Nanobody substitutions against a Family 53 carbohydrate-binding module

The target is a starch/carbohydrate-binding module (Family 53) from Eubacteriales.

Target sequence: MNGGKYAQYGVYCNPEVVEKGKVVNLTYEGILAQHGADRVFACIGYGPNTRWTDVSFIEMRKVGPQKFESQFAVTSKGNLNVAFKDSAGHWDNNNGQNYVFASK

Starting nanobody, numbered sequentially rather than by an antibody scheme: QVQLVESGGGLVQAGGSLRLSCAASGRSFNDYSMGWFRQAPGKEREFVAAIFRISSFAYYADSVKGRFTISRDNAKNTVYLQMNSLKPEDTAVYYCAAIDKNEQSILEEDYLYWGQGTQVTVSS

All structures and binding outcomes described here are computational predictions, not measurements.

1. F57Y, in CDR2, is predicted to be harmful and is not kept. The binder's Phe57 lies against target Val23 and Gln71. Tyr57 keeps Gln71 but leaves Val23, touching target Arg61 and hydrogen bonding to Glu69. The new polar contact may not repay the loss of hydrophobic packing.

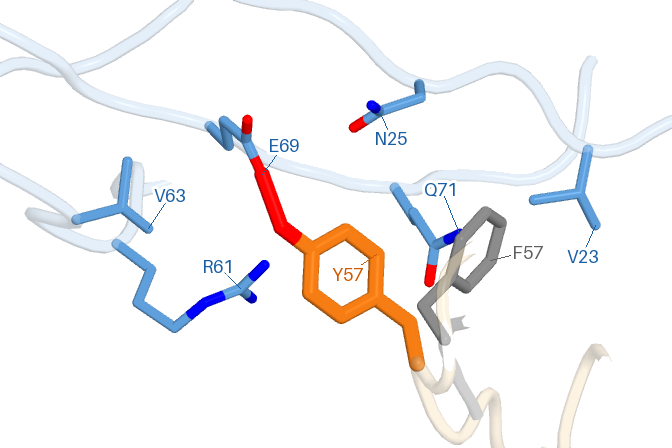
F57Y, with the old side chain in gray, the new one in orange, and target residues including Val23, Arg61, Glu69 and Gln71 in blue. In every panel, a dashed line is a polar contact in that particular model; a bond that most other predictions lack is treated as absent in the text.

2. With A58T+I99E+Q104E+E108S, predicted affinity falls, so the starting design stands. Of these binder positions, only 104 in CDR3 contacts the target steadily. Glu104 keeps the main-chain pairing with target Val23 but loses Gln104's additional hydrogen bond to that backbone, plausibly because a carboxylate cannot donate one. Binder Phe57 also leaves Val23, while Glu103 and Ser105 settle against target Lys22.

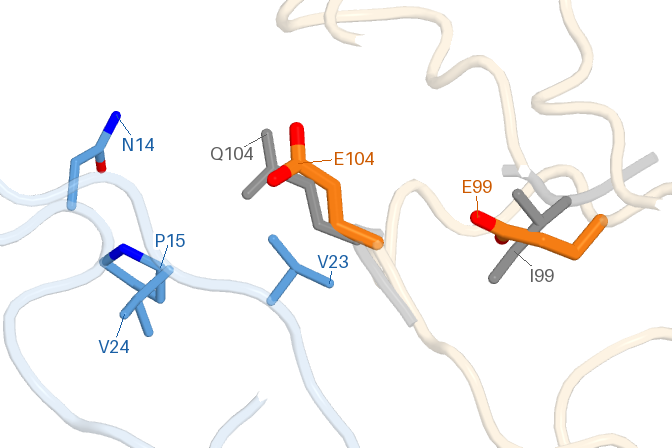
Q104E and I99E, with target Asn14, Pro15, Val23 and Val24.

3. F52I, in CDR2, is predicted to be strongly deleterious and is dropped. The binder's Phe52 rests on Val23, in a target strand, whereas the variant cannot be placed reliably on the target. A shorter, branched side chain probably cannot cover the valine as the ring does.

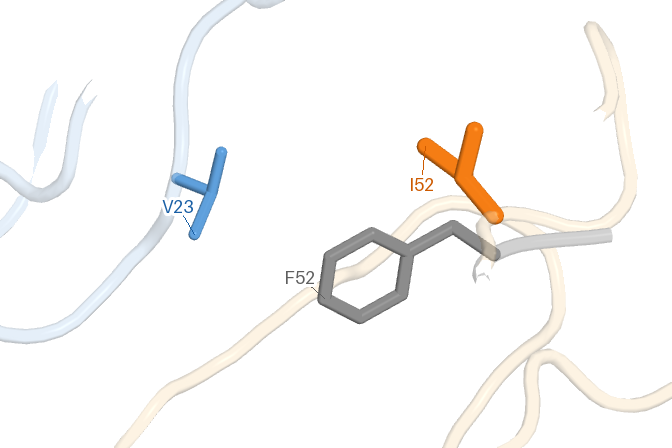
F52I beside target Val23.

4. S105R, in CDR3, is expected to reduce affinity sharply and is discarded. The binder's Ser105 only grazes target Gly21 and Lys22, and with arginine no dependable binding mode emerges. Crowding, or a positive charge beside the lysine, could be responsible.

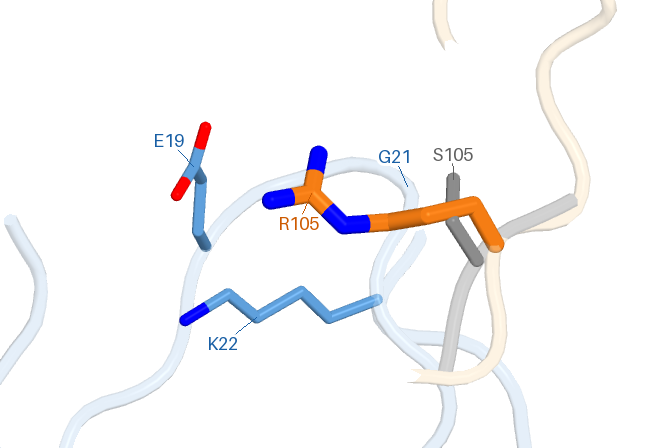
S105R near target Glu19, Gly21 and Lys22.

5. S28T+R53A+Q104Y is predicted to destabilize the complex severely and is not kept. Binder Ser28 (CDR1) and Arg53 (CDR2) have no lasting target contacts, while Gln104 hydrogen bonds to the backbone of target Val23. The bulky tyrosine is therefore the natural suspect, but the variant's placement is uncertain and the effects cannot be separated.

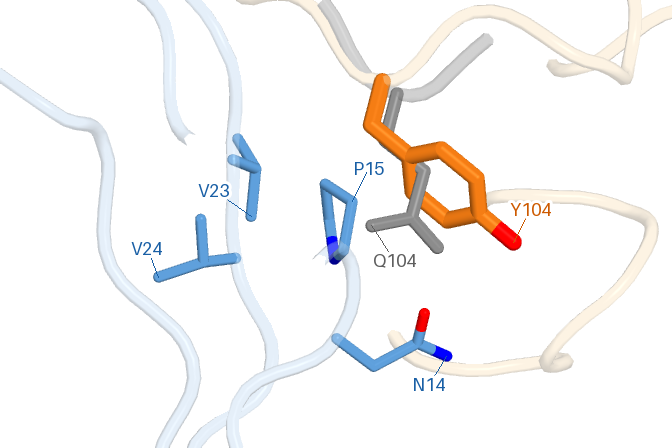
Q104Y with target Asn14, Pro15, Val23 and Val24.

6. S55D, in CDR2, is predicted to be beneficial and gives the best design so far. The binder's Ser55 makes no steady contact, whereas Asp55 hydrogen bonds to the target strand residues Asn14 and Asn25. The carboxylate reaches farther than a hydroxyl and probably suits the amide donors of these asparagines.

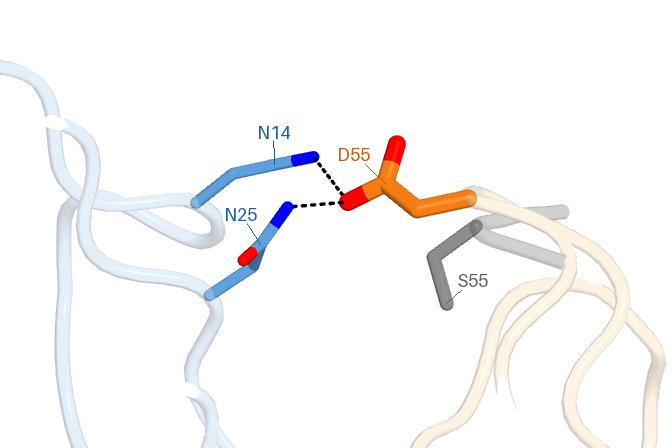
S55D with target Asn14 and Asn25.

7. When E103R is added to the S55D design, predicted affinity falls steeply, so glutamate stays. Glu103 in CDR3 forms a salt bridge with target Lys22, and the variant has no credible bound arrangement. The charge reversal likely turns attraction into repulsion.

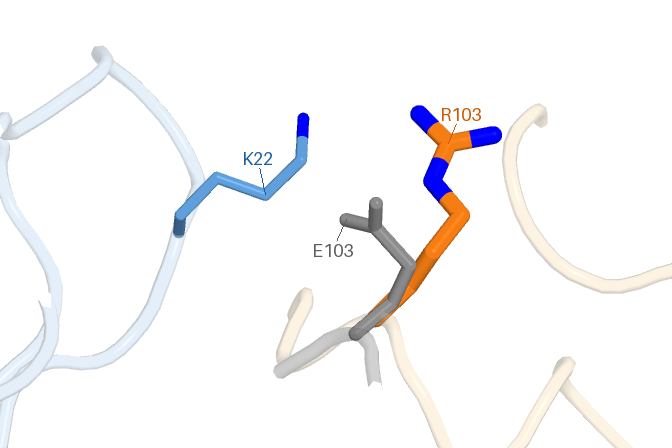
E103R beside target Lys22.

8. D55Y+Q104N+E108A is predicted to be deleterious and is set aside. Binder Tyr55 leans on target Asn14 and Pro15 but gives up the aspartate's hydrogen bonds. In CDR3, Asn104 preserves the glutamine's contacts with target Val23, position 108 stays out of contact, and Ser105 gains packing against target Lys22. The lost bonds at 55 are the likeliest cause, though this is not isolated.

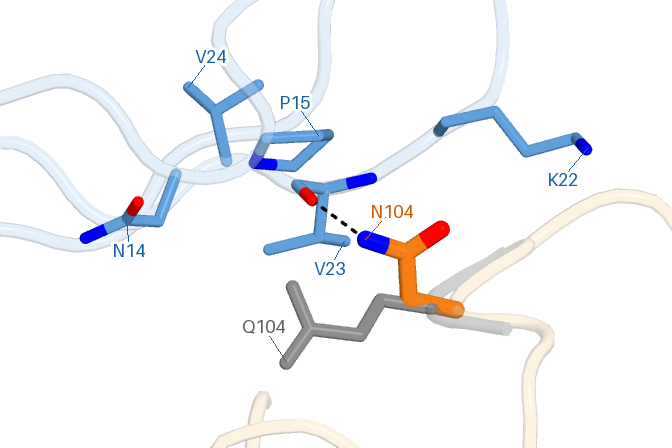
Q104N with target Asn14, Pro15, Lys22, Val23 and Val24.

9. D55Y+Y59L+Q104L is expected to reduce affinity greatly and is dropped. Tyr59 in CDR2 spans target Val23, Gln71, Phe72 and Ala73 and hydrogen bonds to the Ala73 backbone. Leucine side chains can replace neither that bond nor the one from binder Gln104 to target Val23, and the carboxylate at 55 goes too. Any of these losses could explain why no convincing complex is modelled.

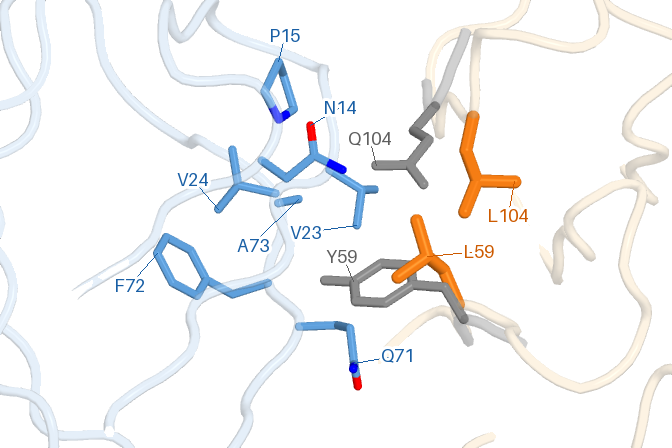
Q104L and Y59L laid onto the earlier design's pose, with target Val23, Gln71, Phe72 and Ala73.

10. E103R+S105D+L107F+D110G, all in CDR3, is predicted to be very harmful and is rejected. Beforehand, binder Glu103 and Asp110 form salt bridges with target Lys22, Ser105 bonds to the backbone of target Gly21, and Leu107 sits against that glycine. The variant has no trustworthy placement. It removes both acidic partners of the lysine and includes E103R, which is already strongly unfavorable alone.

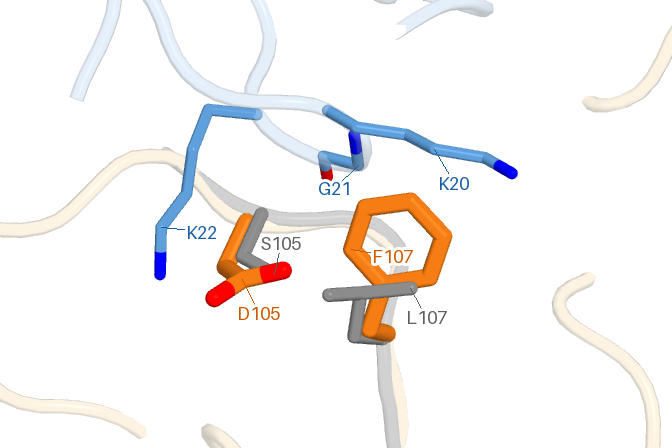
L107F and S105D overlaid on the earlier design's pose, with target Lys20, Gly21 and Lys22.

11. I54D+F57V+Y59W+D110P is predicted to destabilize the complex greatly and is not carried forward. Binder Ile54 only brushes target Asn14, but the other substitutions alter the rings over target Val23 and Gln71 and remove a salt bridge to Lys22. Proline may also distort CDR3. The modelled complex is too uncertain to single out a cause.

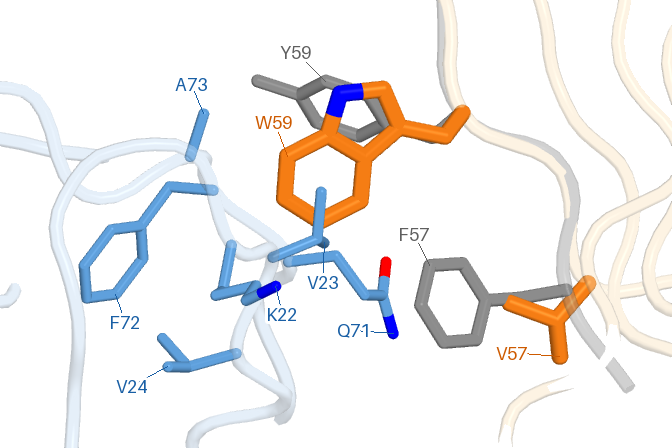
Y59W and F57V on the earlier design's pose, with target Val23, Gln71, Phe72 and Ala73.

12. With I54T+E103D+I106L, predicted affinity rises, and all three join S55D in the best design so far. Binder Thr54 still only brushes target Asn14, and Asp103 retains the salt bridge to target Lys22. In CDR3, Leu106 keeps its main-chain bond to target Gly21 while its packing shifts to Val23. Binder Gln104 gains a bond to the target's Asn14 backbone, Ser105 trades its Gly21 bond for contact with Lys22, and Tyr59 loses its packing against Ala73. The benefit cannot be assigned to one substitution.

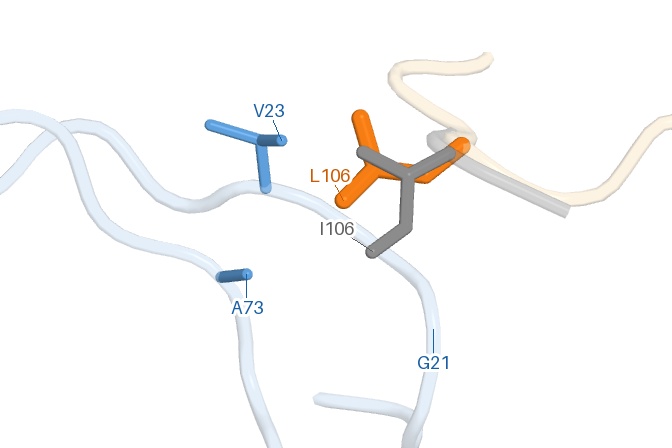
I106L with target Gly21, Val23 and Ala73.

13. F57Y, tried in this new background, is predicted to be neutral and is not adopted. Unlike in variant 1, binder Tyr57 retains both target Val23 and Gln71, and it adds Asn25. Staying on the valine may be why it now carries no evident cost.

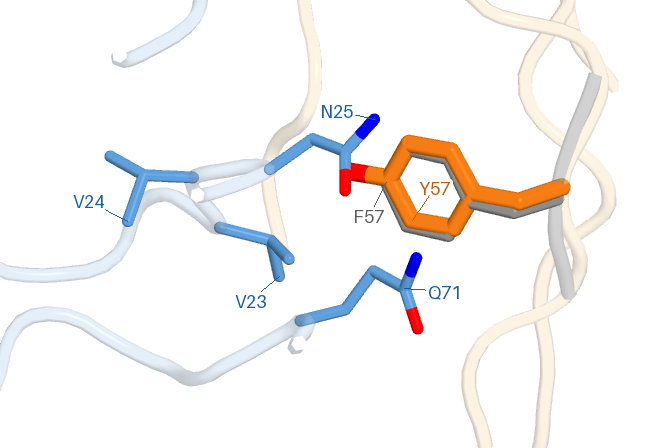
F57Y with target Val23, Val24, Asn25 and Gln71.

14. D55E+F57I+L106I+L107I is expected to reduce affinity and is discarded. Binder Glu55 bonds to target Asn14 but loses Asn25, suggesting that aspartate's length fits better. Binder residues 57, 104 and 106 all stop packing against target Val23, and Gln104 loses its bond to Asn14. Ile107 stays on target Gly21, and Ile106 and Tyr59 pick up target Ala73, apparently without making up the difference.

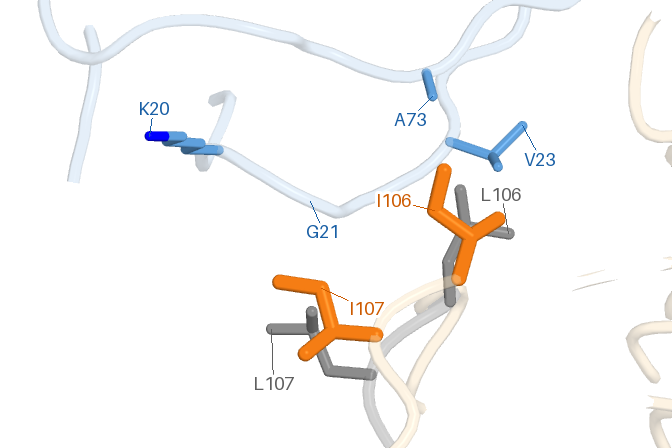
L106I and L107I with target Lys20, Gly21, Val23 and Ala73.

15. For D55Y+Q104S+S105Y, predicted affinity falls sharply, and the variant is dropped. It replaces the binder's carboxylate at target Asn14 and Asn25, shortens the glutamine that reaches the Asn14 and Val23 backbones, and puts a large ring where serine meets Lys22. Each could contribute, but no reliable complex is available to show how.

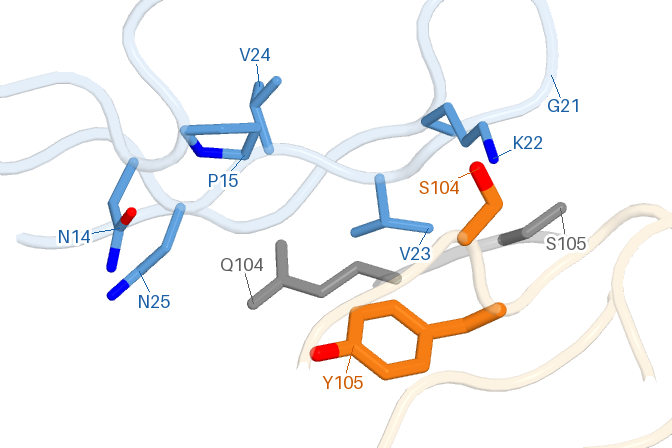
Q104S and S105Y on the earlier design's pose, with target Asn14, Gly21, Lys22 and Val23.

16. Y59S is predicted to be highly deleterious, so tyrosine stays. Binder Tyr59 covers target Val23, Gln71 and Phe72 and bonds to the Ala73 backbone, whereas the variant finds no well-defined binding mode. Serine keeps a hydroxyl, but probably lacks both the reach for that bond and the surface for packing.

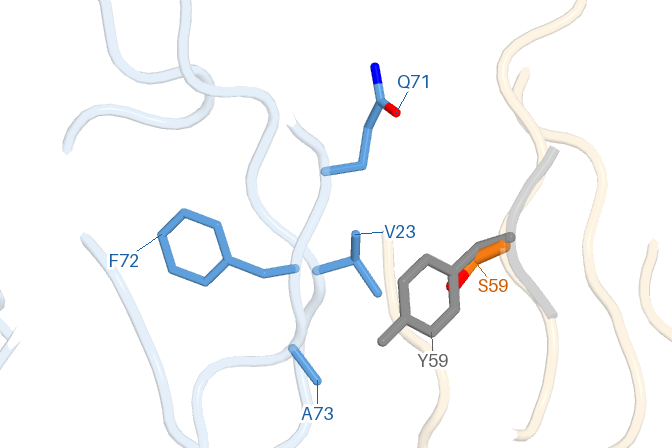
Y59S laid onto the earlier design's pose, with target Val23, Gln71, Phe72 and Ala73.

17. R53V+S56N+F57Y+L106I is expected to enhance affinity and is kept. In CDR2, positions 53 and 56 make no steady contact before or after, while Tyr57 holds target Val23 and Gln71 and adds Asn25. Binder residue 106 returns its packing from Val23 to Gly21, and Tyr59 again lies against target Ala73. Binder Asp55 loses its packing against Asn25, and Gln104 its side-chain bonds to the target backbone. These mixed changes do not clearly explain the gain, especially as F57Y alone is neutral in this background.

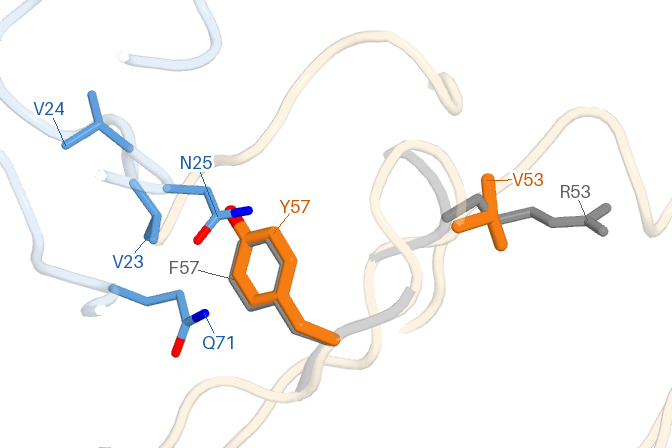
F57Y and R53V with target Val23, Val24, Asn25 and Gln71.

Variant 17 is the best design overall, with predicted binding far better than the start. It carries R53V+I54T+S55D+S56N+F57Y+E103D, with position 106 back to isoleucine.

Final sequence: QVQLVESGGGLVQAGGSLRLSCAASGRSFNDYSMGWFRQAPGKEREFVAAIFVTDNYAYYADSVKGRFTISRDNAKNTVYLQMNSLKPEDTAVYYCAAIDKNDQSILEEDYLYWGQGTQVTVSS

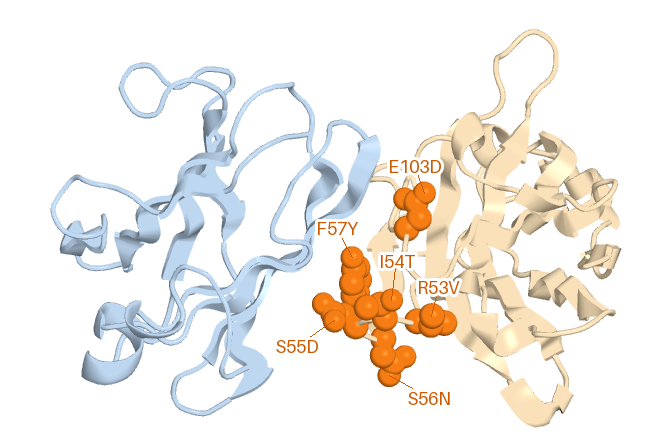
The whole final complex, with the target in pale blue, the binder in pale orange and side chains that differ from the start as orange spheres.

The predictions favor aromatic CDR2 side chains around target Val23: Phe52, Tyr59 extending across target Gln71 to Ala73, and phenylalanine or tyrosine at 57, provided the ring stays on the valine. They also favor binder Asp55 facing target Asn14 and Asn25. In CDR3, they favor acidic residues at 103 and 110 for target Lys22, Gln104 and an aliphatic residue at 106 pairing with the backbones of target Val23 and Gly21, a small Ser105, and Leu107 against the glycine. The preferences at 104, 106, 107 and 110 are less certain, since these positions change only in combination. The predictions argue against removing the rings at 52 or 59, placing arginine at 103 or 105, and, more tentatively, enlarging residue 55.